Interviewer: Which surface of the target does this minibinder cover?

Designer: It covers a patch of mitochondrial glutaredoxin-2 from Endopterygota, where a loop runs into a helix and presents two tyrosines, a cysteine and a proline. All structures and binding changes here are computed predictions, not measurements.

Interviewer: The target sequence is: MSTKQAKFVENTIASNKVVIFSKTYCPYCTMAKEPFKKLNVDATIIELDGNPDGNEIQAVLGEITGARTVPRVFIDGKFIGGGTDIKRMFETGDLQKYFQ

The starting binder, our first template, is: SEEQEAKEEEEVNFFIRMADIMFKRAVKRGHSAADVAEHAAENFQYLIDRISVPRLIRRAKRHKRYYERLVRKYRPIEEAEEAAQQ

Computed backbone of the complex, before any changes:
């Protein structure tokens, strides 16, 4: 199924190395952003709580990732995980492998 | 195993703490209490789907239900306030 919001999500993850779908008030989203800052990686941040299409975008993320929670983190067009997943990958060194 | 149970318990405790912090801070900053509570409940469902220890699943479900009650409490109030603005 192709909707305007589905096309937006697909284009965004395809066009940017790191994409974080986020909400400004969510500490898990802050947790996900910190490793990329430490690695000096410019992540593309899509804040959903200020976006009139935010609920529809979350529905699309639910379909493609299995959960509509934020953060939803994509690297090289692939879903990598949420905030705790990114934190764990940074602690193990696995996250860093995407930027070598 | 004892290591797996300890790891899952630490994760459950973390989700509980983060949901409480998120709700209090976001509401104080003017975000919709119903929207933030719904988000917290979704986070607990995510956690429930990823853990295996039955007592921890039950504990996470209790917290999910708590935030679902907050959605039911605040959504009608917020909708009534929005209607009154018209």
């Amino acid at each position: 199924m192709s909707t305007k919001q589905a096309k937006f999500v697909e284009n965004t993850i395809a066009s940017n190395k790191v994409v974080i779908f986020s909400k400004t008030y969510c500490p898990y989203c802050t947790m996900a952003k910190e490793p990329f800052k430490k690695l000096n990686v410019d992540a593309t941040i899509i804040e959903l709580d200020g976006n009139p299409d935010g609920n529809e975008i979350q529905a699309v993320l639910g379909e493609i990732t299995g959960a509509r929670t934020v953060p939803r983190v994509f690297i090289d067009g692939k879903f990598i995980g949420g905030g705790t997943d990114i934190k764990r990958m940074f602690e193990t060194g696995d996250l860093q492998k995407y930027f070598q | 195993s004892e290591e797996q149970e300890a790891k899952e318990e630490e994760e459950v405790n973390f989700f509980i703490r983060m949901a409480d912090i998120m709700f209090k801070r976001a509401v104080k900053r003017g975000h919709s209490a119903a929207d933030v509570a719904e988000h917290a409940a979704e986070n607990f469902q995510y956690l429930i789907d990823r853990i295996s220890v039955p007592r921890l699943i039950r504990r996470a479900k209790r917290h999910k239900r708590y935030y679902e009650r907050l959605v039911r409490k605040y959504r009608p109030i917020e909708e009534a306030e929005e209607a009154a603005q018209q």

What does A40Q do? This alanine, in the binder's second helix, has no steady target contact.

Designer: It is predicted to stabilize the complex greatly, and this candidate becomes the template. Glutamine hydrogen-bonds to the backbone of target Y25, probably anchoring the helix to that loop. Binder H31 also gains a hydrogen bond to target D49.

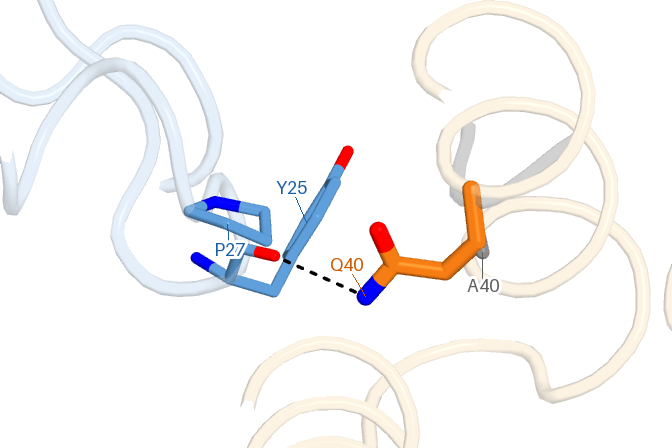
A40Q beside target Y25 and P27, with the old side chain overlaid in gray, the new in orange and target residues in blue. Each close-up shows one of several predicted models, with close polar atoms joined by dashes; the text counts only contacts that most of the models share.

Interviewer: Neighboring binder H39 rests against target Y25 and C26. What about H39T?

Designer: A predicted loss. Threonine touches the same residues and contacts shift elsewhere, but it may fill the space less well than a ring.

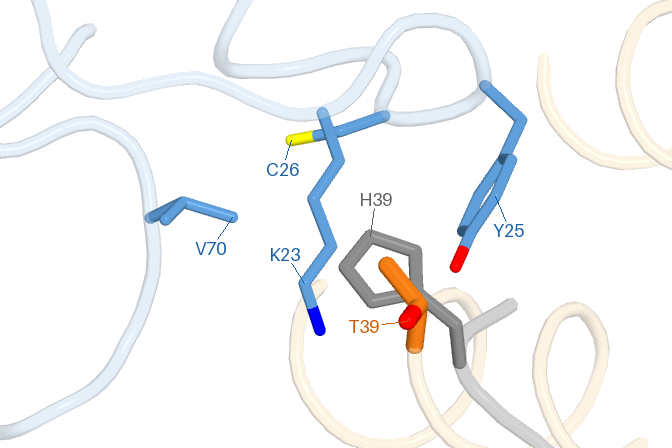
H39T near target Y25 and C26.

Interviewer: And F14A, in the first helix, where phenylalanine lies against target P27 and M31?

Designer: That is predicted to destabilize the complex severely. No reliable pose emerges, but a methyl group presumably cannot cover that nonpolar surface.

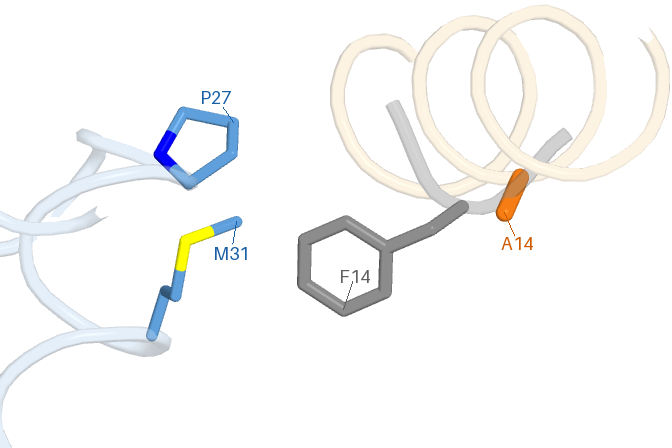
F14A with target P27 and M31.

Interviewer: Binder N43, in the second helix, touches target Y28. How does N43F fare?

Designer: It brings a large predicted loss. The ring reaches target P27, Y28 and M31, while binder F14 and M18 lose contact with that proline, suggesting crowding.

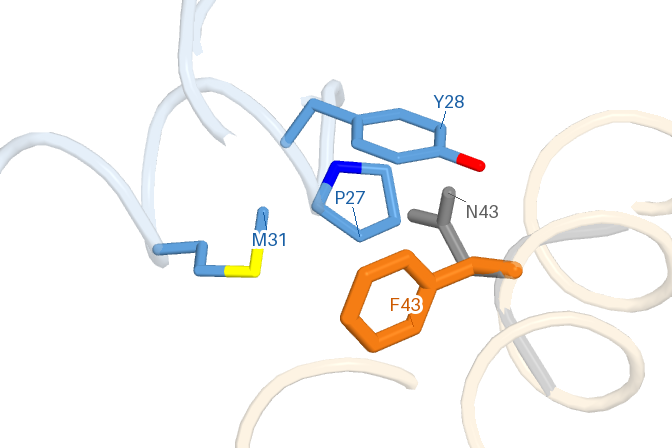
N43F overlaid near target P27, Y28 and M31.

Interviewer: What about M22N? This first-helix methionine spans target Y25, C26 and P27.

Designer: The predicted loss is large, and the binder's placement becomes uncertain. Asparagine may suit this patch poorly because it is both short and polar.

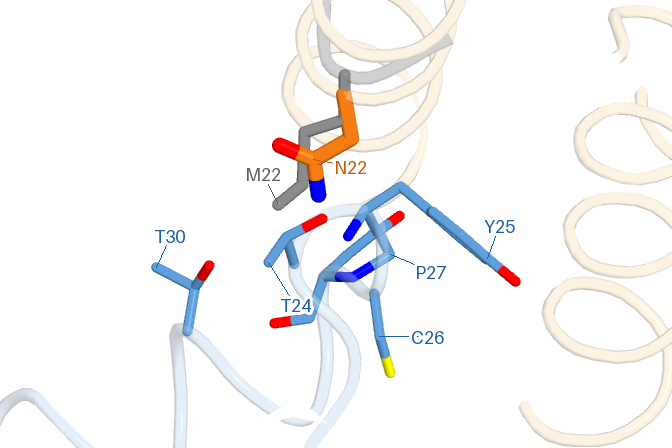
M22N overlaid on the template pose by target Y25, C26 and P27.

Interviewer: Consider H31Q+Y46V. The binder's loop histidine touches target Y25 and hydrogen-bonds to D49; its second-helix tyrosine touches target Y28 and hydrogen-bonds to T84.

Designer: Together they are predicted to destabilize the complex greatly. There is no dependable pose to interpret, and neither change can be blamed alone.

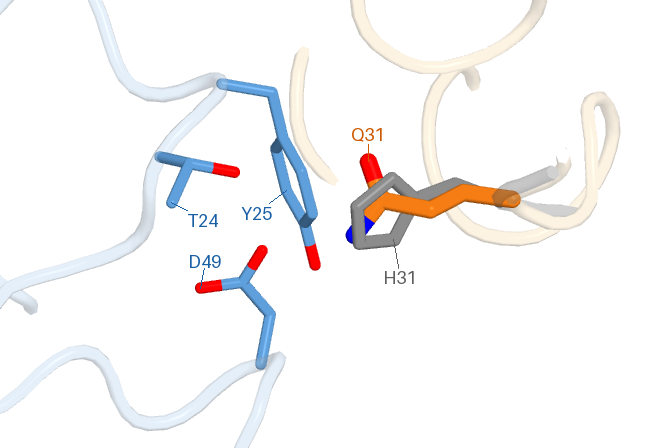
H31Q overlaid on the template pose by target Y25 and D49.

Interviewer: What if H39L replaces the histidine against target Y25 and C26?

Designer: A large predicted loss, with no trustworthy pose. Since threonine also falls short, histidine's flat shape or polarity probably matters here.

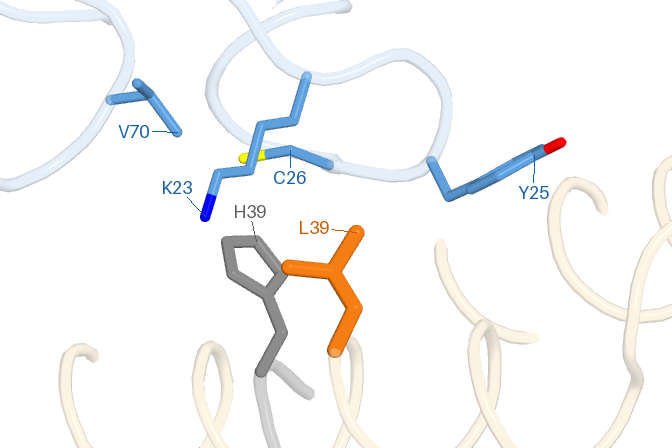
H39L near target Y25 and C26.

Interviewer: How about M22L+N43Q, changing the methionine over target Y25, C26 and P27 and the asparagine against target Y28?

Designer: The pair is predicted to stabilize the complex, and both enter the template. Leucine keeps methionine's contacts, while glutamine touches target P27 and Y28 and hydrogen-bonds to the latter's backbone. That bond may help, though the two contributions cannot be separated.

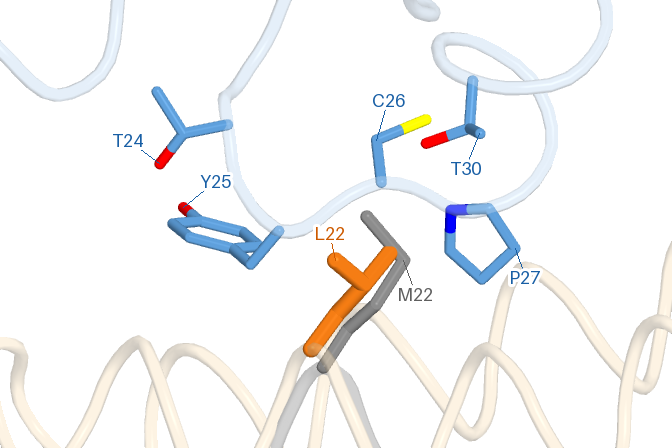
M22L against target Y25, C26 and P27.

Interviewer: Binder R25, in the first helix, hydrogen-bonds to the backbone of target T24. What follows from R25Q?

Designer: Predicted binding is essentially unchanged, so arginine stays. Glutamine makes no lasting contact, suggesting that this bond contributes little.

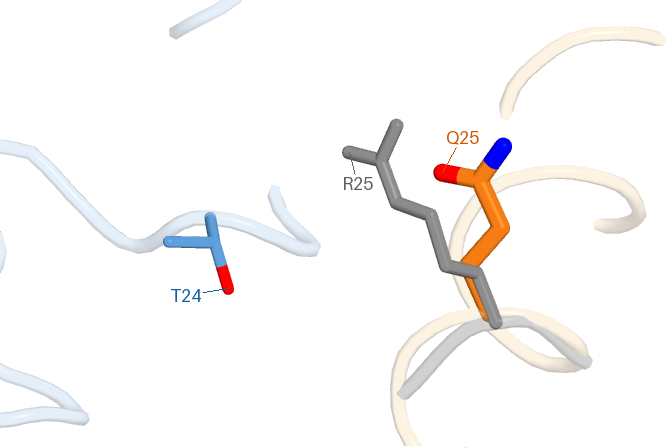
R25Q beside target T24.

Interviewer: And Q40L? The glutamine bonds to target Y25's backbone and touches P27.

Designer: Leucine is predicted to destabilize the complex. It still touches target P27, but its side chain cannot hydrogen-bond, which supports the idea of a polar anchor here.

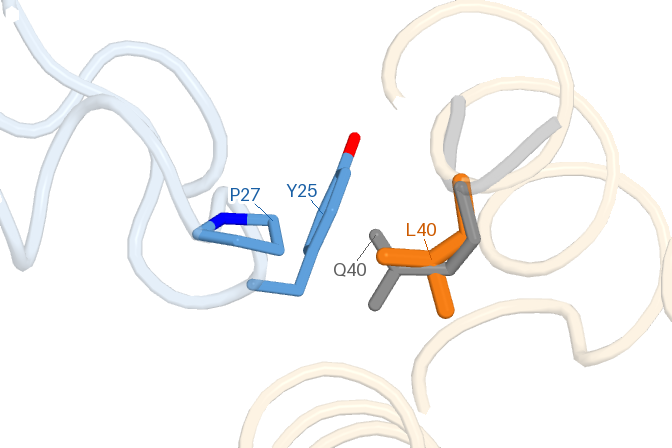
Q40L with target Y25 and P27.

Interviewer: Binder F15, in the first helix, leans on target P27 and Y28. What does F15V do?

Designer: It gives a predicted gain and joins the template. Valine retains contact with target Y28, which binder E11 now touches too. The smaller residue may let the helix settle more comfortably.

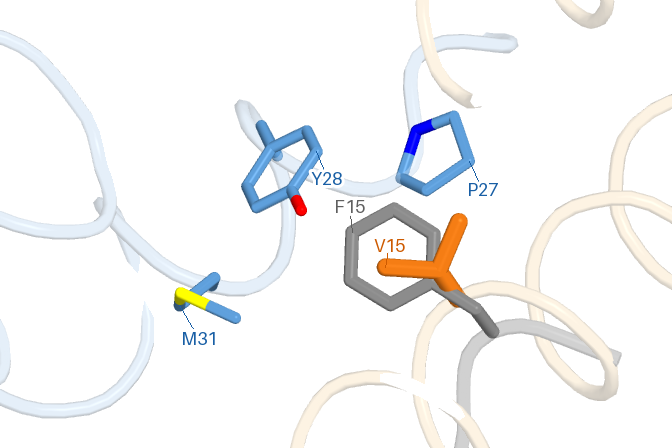
F15V near target P27, Y28 and M31.

Interviewer: What about H31K, where histidine touches target Y25 and hydrogen-bonds to D49?

Designer: The prediction is about level, so histidine stays. Lysine forms a salt bridge and a backbone hydrogen bond with target D49, perhaps only offsetting the lost contact with target Y25.

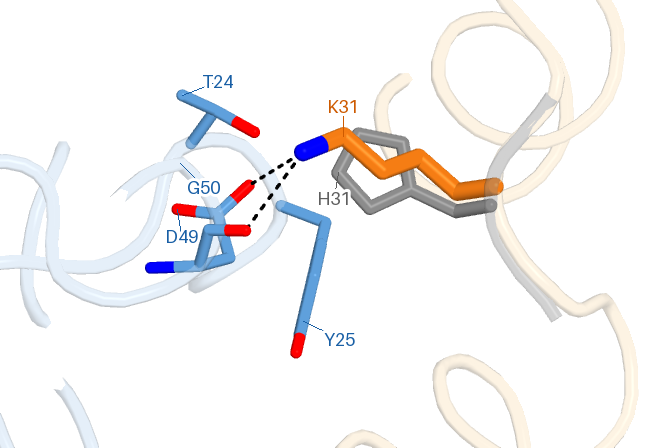
H31K beside target Y25 and D49.

Interviewer: And H31K+R50Q, changing that same histidine plus a second-helix arginine that touches target T84?

Designer: Neither a predicted gain nor a loss, and the template stands. Lysine again pairs with target D49, while glutamine finds no steady partner.

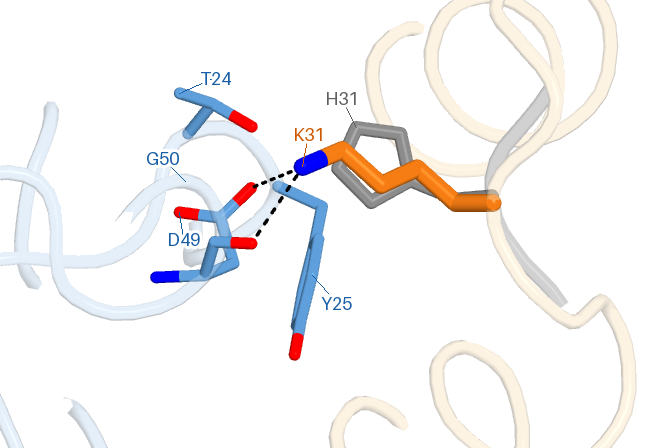
H31K, from the paired change, near target Y25 and D49.

Interviewer: What does R50G do alone, at that contact with target T84?

Designer: Predicted binding hardly moves, so it is not adopted. Glycine loses the contact, which therefore seems dispensable.

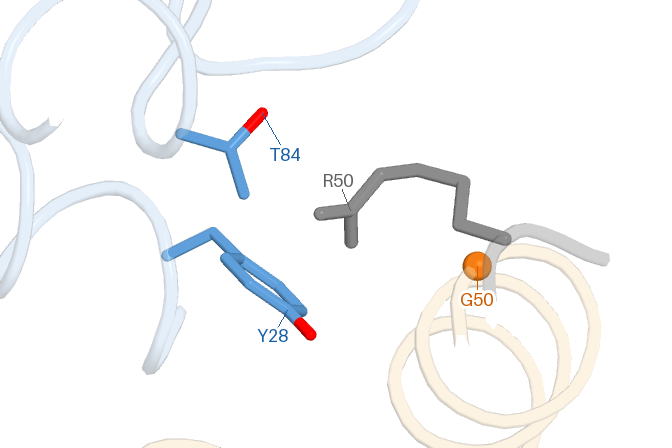
R50G with target Y28 and T84.

Interviewer: Binder L22 covers target Y25, C26 and P27. How does L22Q compare?

Designer: The candidate is predicted to match the template, which keeps leucine. Glutamine holds those contacts and hydrogen-bonds to target T30. Being longer than asparagine, it may cover the patch while carrying its amide to a partner.

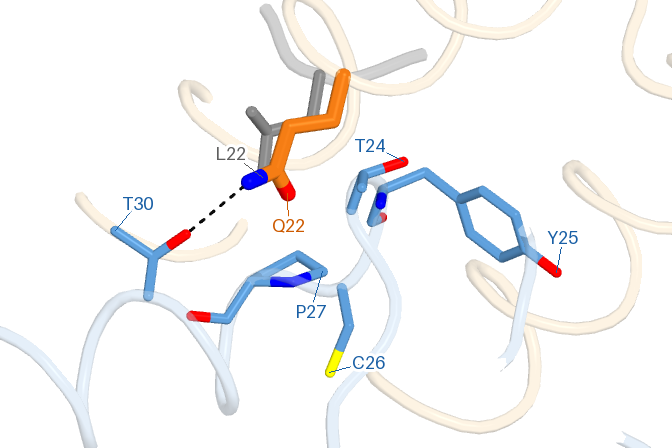
L22Q by target Y25, C26, P27 and T30.

Interviewer: And Q43I? The glutamine touches target P27 and Y28 and bonds to the latter's backbone.

Designer: There is no appreciable predicted change, and glutamine stays. Isoleucine touches both residues without the bond, so nonpolar packing can apparently substitute.

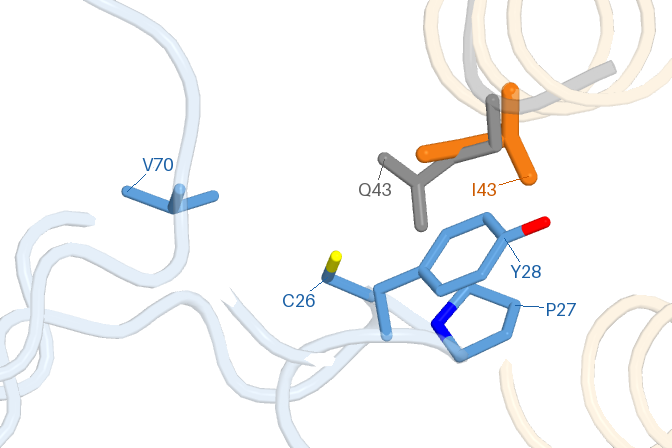
Q43I against target P27 and Y28.

Interviewer: What about Q43W, at the same spot against target P27 and Y28?

Designer: It is predicted to destabilize the complex sharply. Tryptophan meets target C26, P27 and V70, while binder H39, Q40 and Y46 each lose an interaction. As with phenylalanine, a bulky ring seems to displace its neighbors.

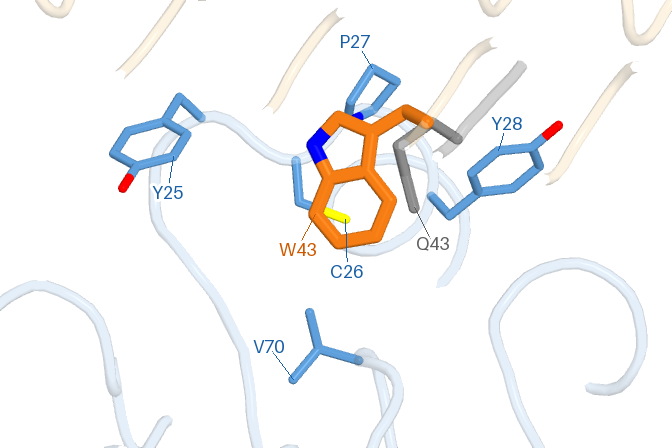
Q43W near target C26, P27, Y28 and V70.

Interviewer: And L22Y, replacing the leucine over target Y25, C26 and P27?

Designer: Predicted binding stays much the same, so leucine remains. Tyrosine keeps those contacts and hydrogen-bonds to target T30, suggesting room for a ring but no net benefit.

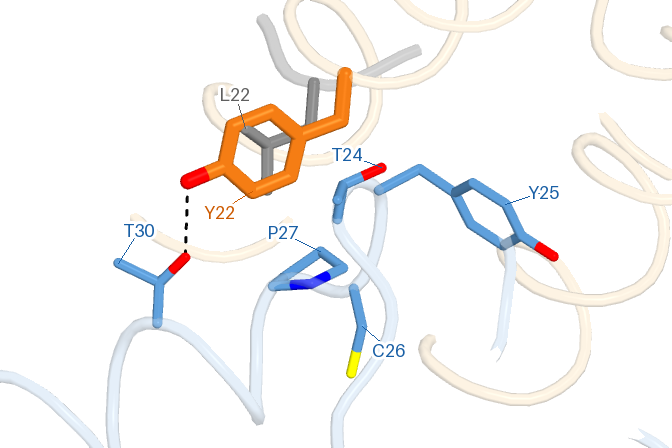
L22Y by target Y25, C26, P27 and T30.

Interviewer: Which candidate comes out best overall?

Designer: The one carrying F15V+M22L+A40Q+N43Q, a large predicted gain over the start. Its sequence is: SEEQEAKEEEEVNFVIRMADILFKRAVKRGHSAADVAEHQAEQFQYLIDRISVPRLIRRAKRHKRYYERLVRKYRPIEEAEEAAQQ

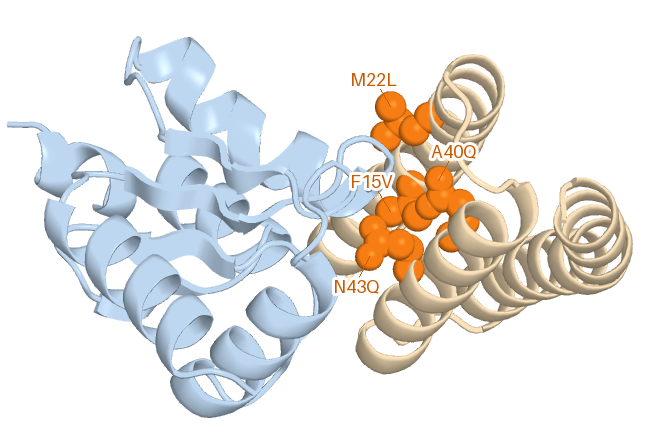
The whole complex, with the target pale blue, the binder pale orange and side chains differing from the start as orange spheres.

Interviewer: So what does this target want from a binder?

Designer: The predictions favor close packing around target Y25 through Y28, with binder Q40 hydrogen-bonding to the loop's backbone. They also favor keeping binder F14 against target M31, and binder H39 against target Y25 and C26.

Elsewhere on the binder, valine is preferred to phenylalanine at 15. Position 22 accepts leucine, glutamine or tyrosine, but asparagine is best avoided. Position 43 suits a medium side chain, such as glutamine or isoleucine, and disfavors large aromatics. Lysine can stand in for H31 beside target D49, though H31Q+Y46V is strongly disfavored. The binder's arginines at 25 and 50 appear replaceable, and an extra hydrogen bond or salt bridge does not by itself ensure a predicted gain.